A tyrosine projecting from a loop of a bacterial YdhG-like domain-containing protein marked the site addressed here, with aromatic and basic side chains lining the strands around it. The binder was a nanobody, and both chains are numbered sequentially. All structures and binding effects were computed rather than measured, and may be mistaken.

The target sequence was: MTAAATPSASGSSASTASSTPPDIDAYIAGRPAEVRELLQQLRERIHAAVPDAGETIKYGMPTFELPNGYRMYFAAWAKHVGIYPVPRGGDDVEAALAEYRHAKDTVRFPLREPIPWELVDRIALLLAARRKS

The starting nanobody was: QVQLQESGGGLVQAGGSLRLSCAASGTISDFIWAGWYRQAPGKERELVAGIFFGYETNYADSVKSRFTISRDNAKNTVYLQMNSLKPEDTAVYYCAADLYGTPATDYWGQGTQVTVSS

This is the structural model for those sequences.
Amino acid sequence: MTAAATPSASGSSASTASSTPPDIDAYIAGRPAEVRELLQQLRERIHAAVPDAGETIKYGMPTFELPNGYRMYFAAWAKHVGIYPVPRGGDDVEAALAEYRHAKDTVRFPLREPIPWELVDRIALLLAARRKS
Amino acid sequence: QVQLQESGGGLVQAGGSLRLSCAASGTISDFIWAGWYRQAPGKERELVAGIFFGYETNYADSVKSRFTISRDNAKNTVYLQMNSLKPEDTAVYYCAADLYGTPATDYWGQGTQVTVSS
């Protein structure tokens, strides 16, 4: 039997106030169980690459406040994790990103494939190196 | 400077439909995210729907399957199609956008009233 109390317990998942979780912990807890560890790993990788990054929620999704004044967003969708924005880097990083770039400054990592964690690290460093104009 | 102007609000009976428009001045193709918030009297402003430049969309649970967000970059406009409206959808609806992922580039419209009568 599934986590049993299926019908009547569904009320807890109905955080109707929310598609706006109060923090990243709450956002992750509201995602399907199979992606939670991946999202925590992404979160931890960003903090390892940018130790002074702050956390908040903007637009209903995880947001890092970087020490250079920029924000980095990530979100889990049905079939991928999106990272926003990812500015252009040098030729070698762009070659590595090419299959993951999607629209302007969007990077998507398919959930069916291993996350290229070294590339996540490079994305974090690229964002932290942006200069305010 | 970017400015956002909402339109399309009004009075409608329950079960009816409205389409909100948010027209942007300036270069809309630079927005990484745009969306709609609403605020009913005595309540906090809540996210209704958002759309990324890459067209991923998210919705508040209370409006899923009834509301559809879309964007038309040629017209510098973001739309919220609201179907099967309920009295609890009554609120001031605000367009919002984020240009570069910094606090200085968070933009808000002035709001448009939506009133759903039973």

That tyrosine, target Y59, initially lay among binder W33, L47, N58, D98 and D106. CDR2 covered target W77 and Y84, while CDR3 ran past target R71. Each design was made from the best one so far, the parent sequence, and compared with it.

The first design, F53→G with E56→D in CDR2, was predicted to bind better and became the parent sequence. The shorter acid kept the hydrogen bonds to target H80 and Y84 and the salt bridge to R108, while glycine gave up the packing against target A103 and K104. Less bulk may have let the loop settle, although neither edit was tested alone.

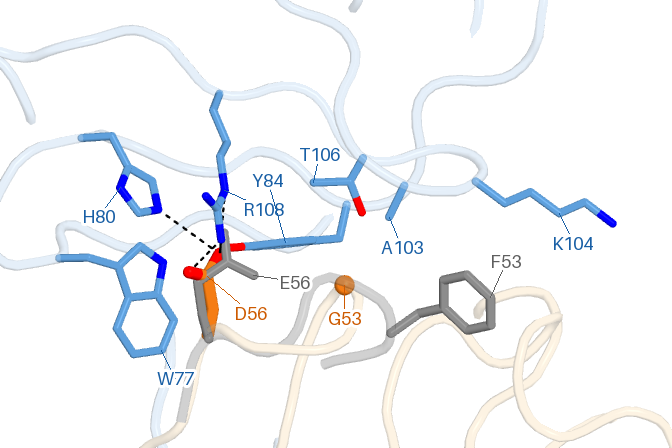
F53→G and E56→D near target H80, Y84, A103 and R108, with old side chains gray, new ones orange and target residues blue. Dashes in these pictures mark polar contacts in a single prediction; a bond that most other predictions lack is treated as absent in the text.

The combination of F31→Y, W33→Y and D98→E scored below the parent sequence. Position 31 stayed off the interface, and the other two kept their partners. However, the binder shifted and its G101 lost a backbone hydrogen bond to target R71, perhaps to accommodate the longer acid.

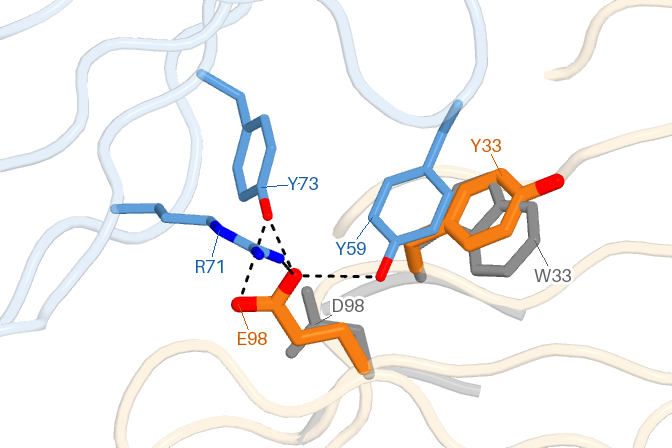
W33→Y and D98→E beside target Y59, R71 and Y73.

S29→R, F52→L and Y100→T were together disfavored by the calculation. Leucine still met target M61 and Y84 but missed Y59, Y73 and W77, which the ring had reached. In CDR3, position 100 lost its backbone hydrogen bond to target R130.

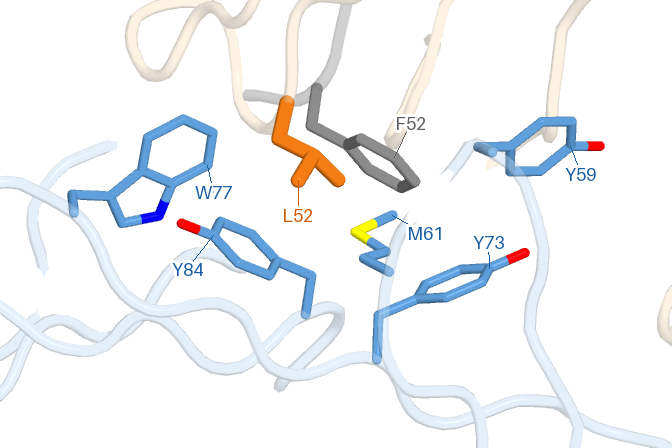
F52→L among target Y59, M61, Y73, W77 and Y84.

A design carrying G53→N, T57→E and D98→A was predicted to bind worse. Asparagine added hydrogen bonds to target K104 and T106, and position 57 remained peripheral. Alanine lost the salt bridge to target R71 and the hydrogen bonds to Y59 and Y73, which plausibly outweighed those gains.

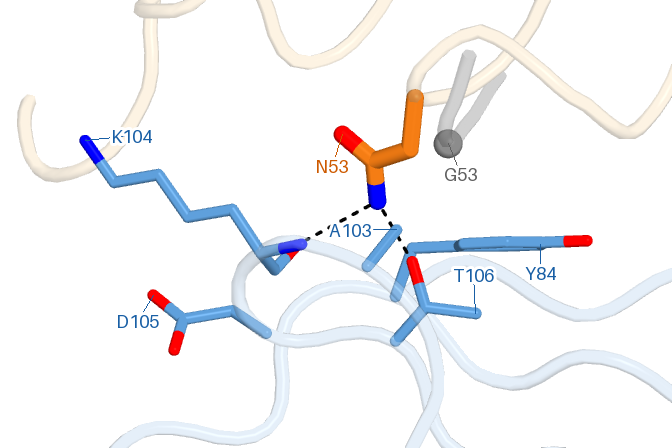
G53→N near target A103, K104 and T106.

Pairing D56→A with P103→Y was computed to be strongly unfavorable. The tyrosine found new contacts at target E65 and G69, but alanine retained only target W77. Leaving target H80, Y84 and R108 without their shared carboxylate was the likelier cost.

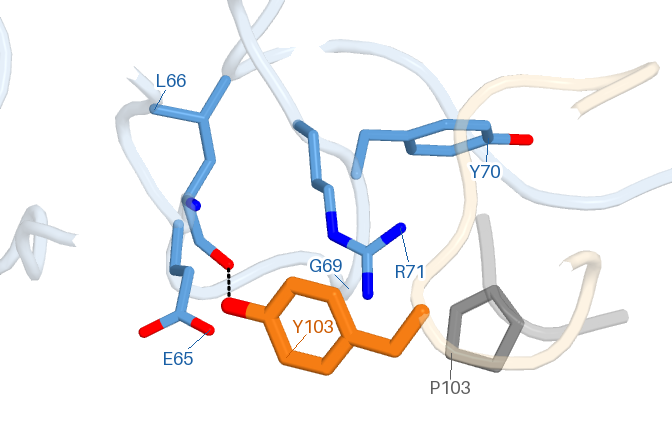
P103→Y alongside target E65, G69 and R71.

D30→E with F52→L was predicted to be harmless, but brought no gain and was not kept. Position 30 traded its salt bridge with target K104 for simple packing. Leucine this time touched target W77 as well as M61 and Y84, suggesting that the patch did not require an aromatic partner.

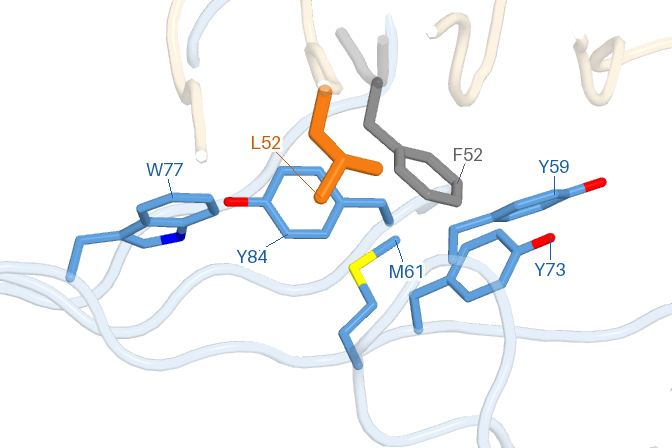
F52→L facing target M61, W77 and Y84.

The CDR2 edits F52→Y, G53→L and T57→S scored far below the parent sequence. Tyrosine lost target Y59 and Y73, leucine pressed against target P85, K104 and D105, and serine merely grazed target W77. Added bulk may have displaced the binder, whose N58, D98 and G101 each lost a hydrogen bond.

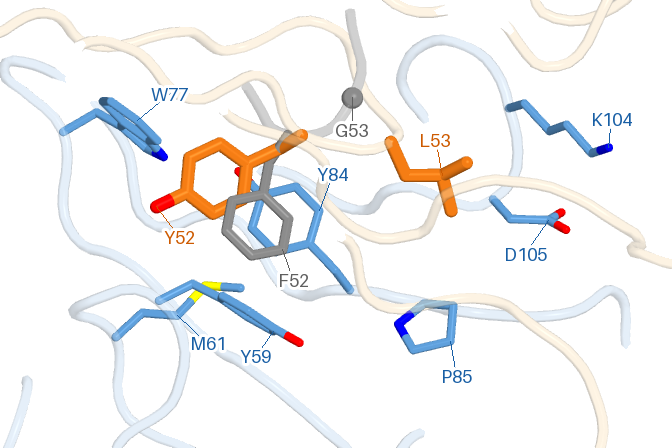
F52→Y and G53→L with target M61, W77, Y84, P85 and K104.

With Y55→N and D56→P, the nanobody was predicted to bind much worse. Asparagine left target H102 for W77 and a hydrogen bond to R108, but proline made no lasting contact. A neutral amide next door apparently could not replace the aspartate's charged network.

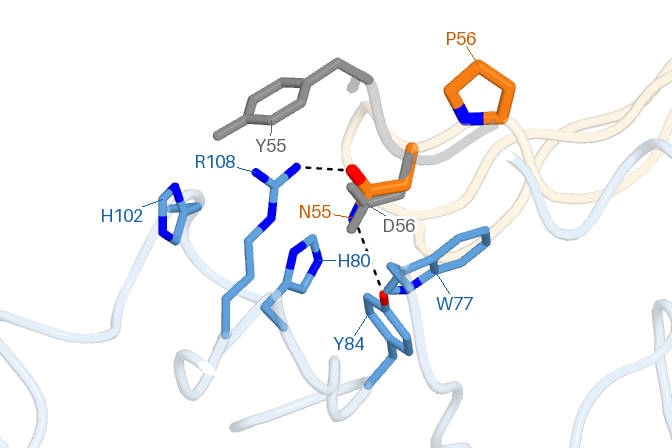
Y55→N and D56→P near target W77, H80, Y84 and R108.

D30→L, G53→D and Y100→H scored level with the parent sequence, which was retained. Leucine abandoned the salt bridge to target K104, whereas aspartate bonded to target D105 and T106, and histidine to D105. These polar gains may have offset the losses, which included several contacts with target Y59.

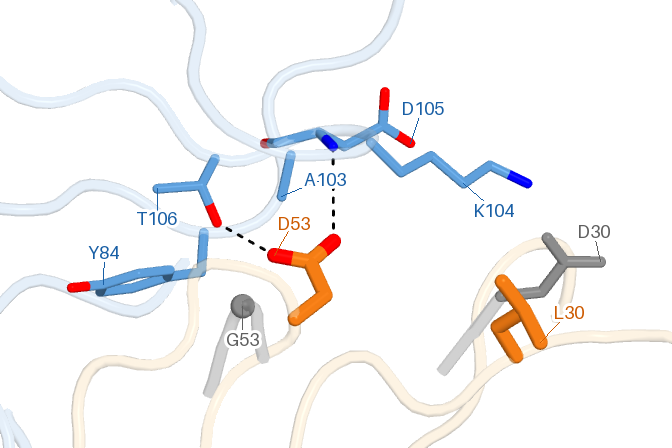
D30→L and G53→D beside target K104, D105 and T106.

The pair I32→N and N58→T was predicted to be harmful. Asparagine kept target P85 but lost Y73, whose ring probably suited a hydrophobic neighbor better. Threonine exchanged a hydrogen bond to the backbone of target Y59 for contact with M61, and binder G101 again lost its bond to target R71.

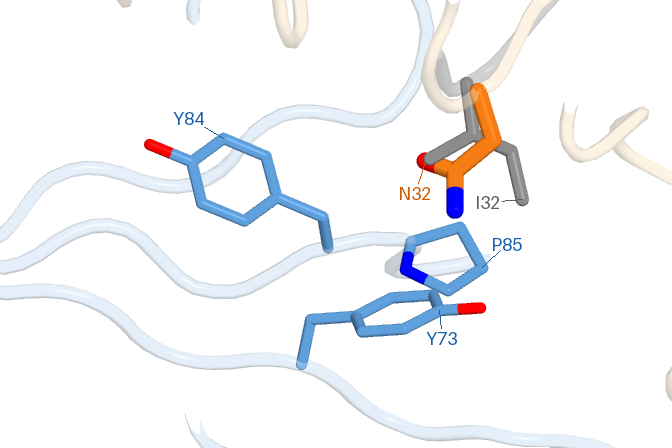
I32→N next to target Y73, Y84 and P85.

In CDR3, Y100→N and D106→L were computed to be neutral and were not carried forward. The hydrogen bond from position 100 to target R130 survived, as a backbone interaction can. Leucine forfeited salt bridges to target K58 and R71, and binder D98 also lost its bridge to R71. The contacts did not explain why this cost so little.

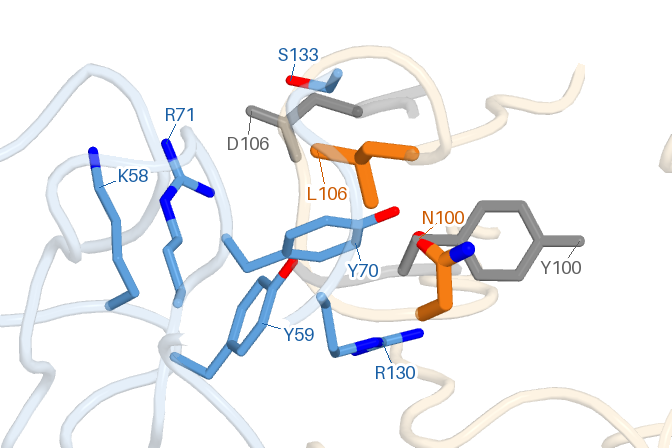
Y100→N and D106→L with target K58, Y59, R71 and R130.

A34→I, F52→V and N58→A were jointly favored by the calculation, giving a new parent sequence. Valine still covered target M61, W77 and Y84, while alanine stayed against target W77 but lost the hydrogen bond to Y59. Binder G53 gained a backbone bond to target T106. Smaller side chains may have seated CDR2 better, or I34, which had no stable target contact, may have acted within the nanobody's fold.

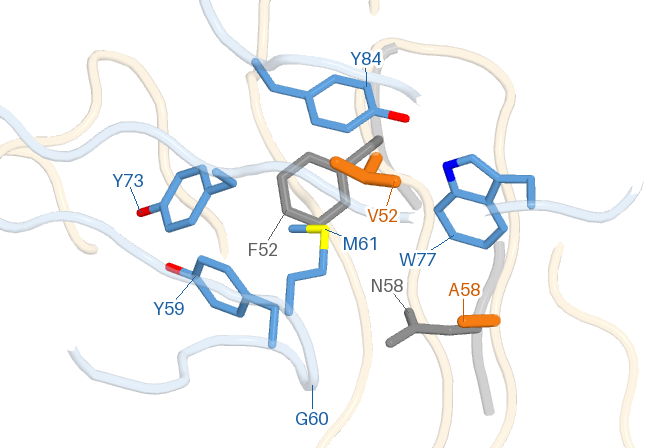
F52→V and N58→A among target Y59, M61, W77 and Y84.

On this background, S29→T, V52→I and A97→P were computed to be unfavorable. Isoleucine added contact with target Y73, while positions 29 and 97 lost their faint contacts. As the binder moved, its I32 left target Y73 and its D106 left target K58. Either the extra bulk or proline's backbone constraint could have been responsible.

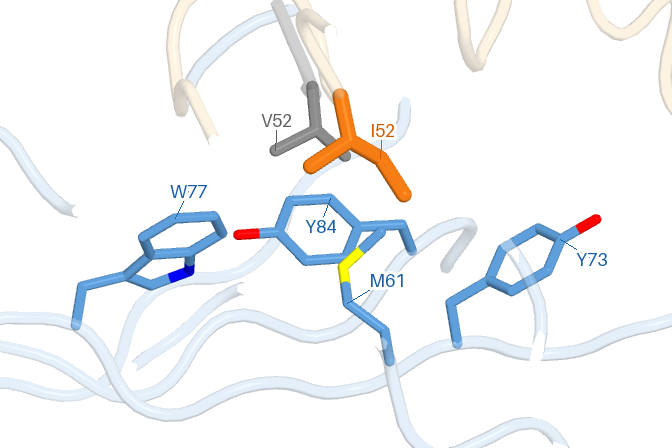
V52→I against target M61, Y73, W77 and Y84.

The design with Y55→W, D56→L and G101→D scored below the parent sequence. Tryptophan lost the packing on target A103, and D101 swapped the backbone bond with target R71 for a salt bridge to R130. Leucine lay against target W77, H80 and R108, but nonpolar contact was probably a poor substitute for hydrogen bonds and charge pairing.

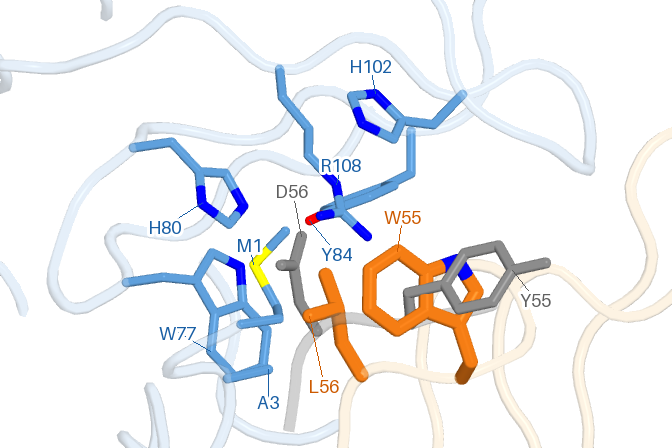
Y55→W and D56→L near target W77, H80, H102 and R108.

Together, D56→S and D98→N were strongly disfavored by the calculation. Serine kept only its packing on target W77. Asparagine preserved the contacts with target Y59 and Y73 but could not form the salt bridge to R71. Removing both acids from beside target arginines was the probable cause.

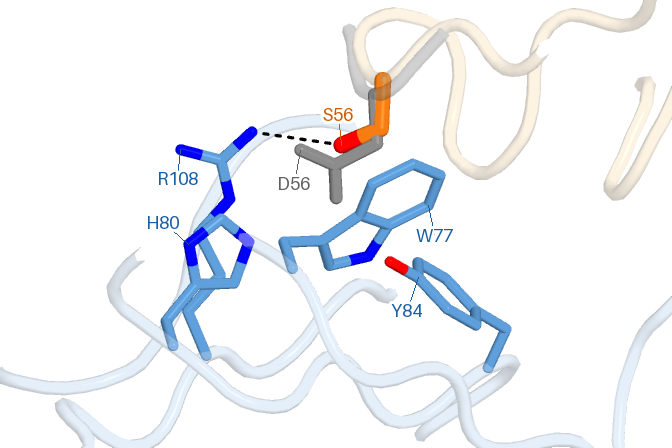
D56→S facing target W77, H80, Y84 and R108.

Combining Y55→F, D98→S and G101→F was predicted to be harmful. Position 55 stayed on target A103, while serine lost the polar links to target R71 and Y73. F101 spread over a patch including target P85, P87 and L127, at the expense of the backbone bond to R71. The new packing seemed insufficient compensation.

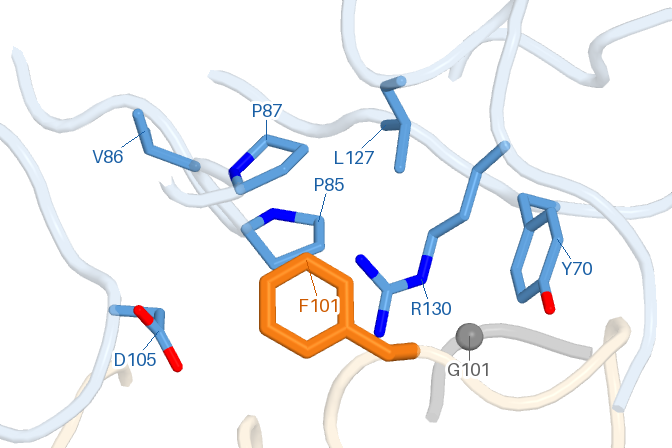
G101→F near target P85, P87, L127 and R130, with the old binder laid onto the new pose.

A nanobody bearing T57→D, D98→N and Y100→M was predicted to bind worse. Position 57 still only brushed target W77, and methionine gained packing against target Y70, P85, P87 and R130. Target R71, however, lost both its salt bridge to binder position 98 and its backbone bond to binder G101, which may have mattered more.

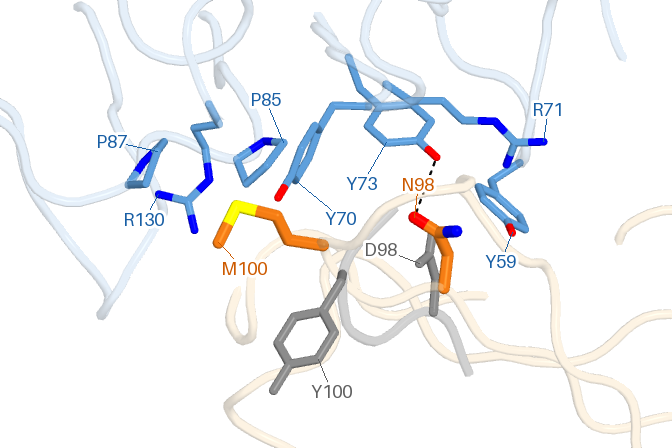
D98→N and Y100→M with target Y59, R71, Y73, P85 and R130.

The best design overall carried A34→I, F52→V, F53→G, E56→D and N58→A, and was predicted to bind far better than the starting nanobody.

Its sequence was: QVQLQESGGGLVQAGGSLRLSCAASGTISDFIWIGWYRQAPGKERELVAGIVGGYDTAYADSVKSRFTISRDNAKNTVYLQMNSLKPEDTAVYYCAADLYGTPATDYWGQGTQVTVSS

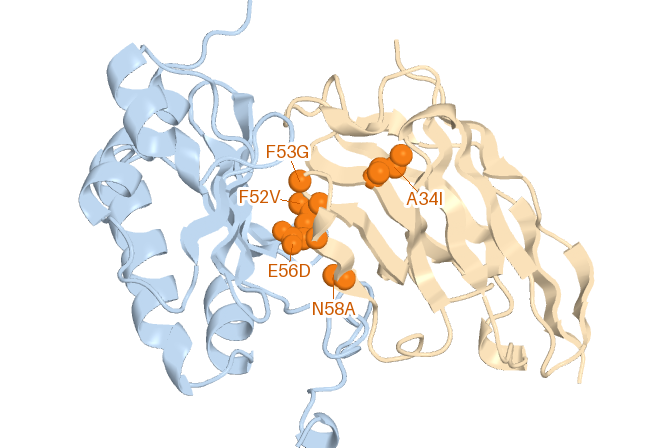
The final complex, with the target pale blue, the binder pale orange and side chains that differ from the start as orange spheres.

The predictions favored a binder anchored by two aspartates: D56, facing target W77, H80, Y84 and R108, and D98, facing target Y59, R71 and Y73. Every design that replaced either fared worse, as did every one that lost the backbone bond between binder G101 and target R71, although edits always came in groups. The acids at binder positions 30 and 106 appeared more dispensable.

Around these anchors, the calculation favored hydrophobic I32 against target Y73 and P85, with binder W33, Y37 and L47 surrounding target Y59. It also preferred a compact CDR2, with V52 on the patch of target M61, W77 and Y84, glycine at 53 and alanine at 58. The changes to avoid, on these predictions, were enlarging binder positions 52 and 53 together and trading the polar anchors for extra hydrophobic contact.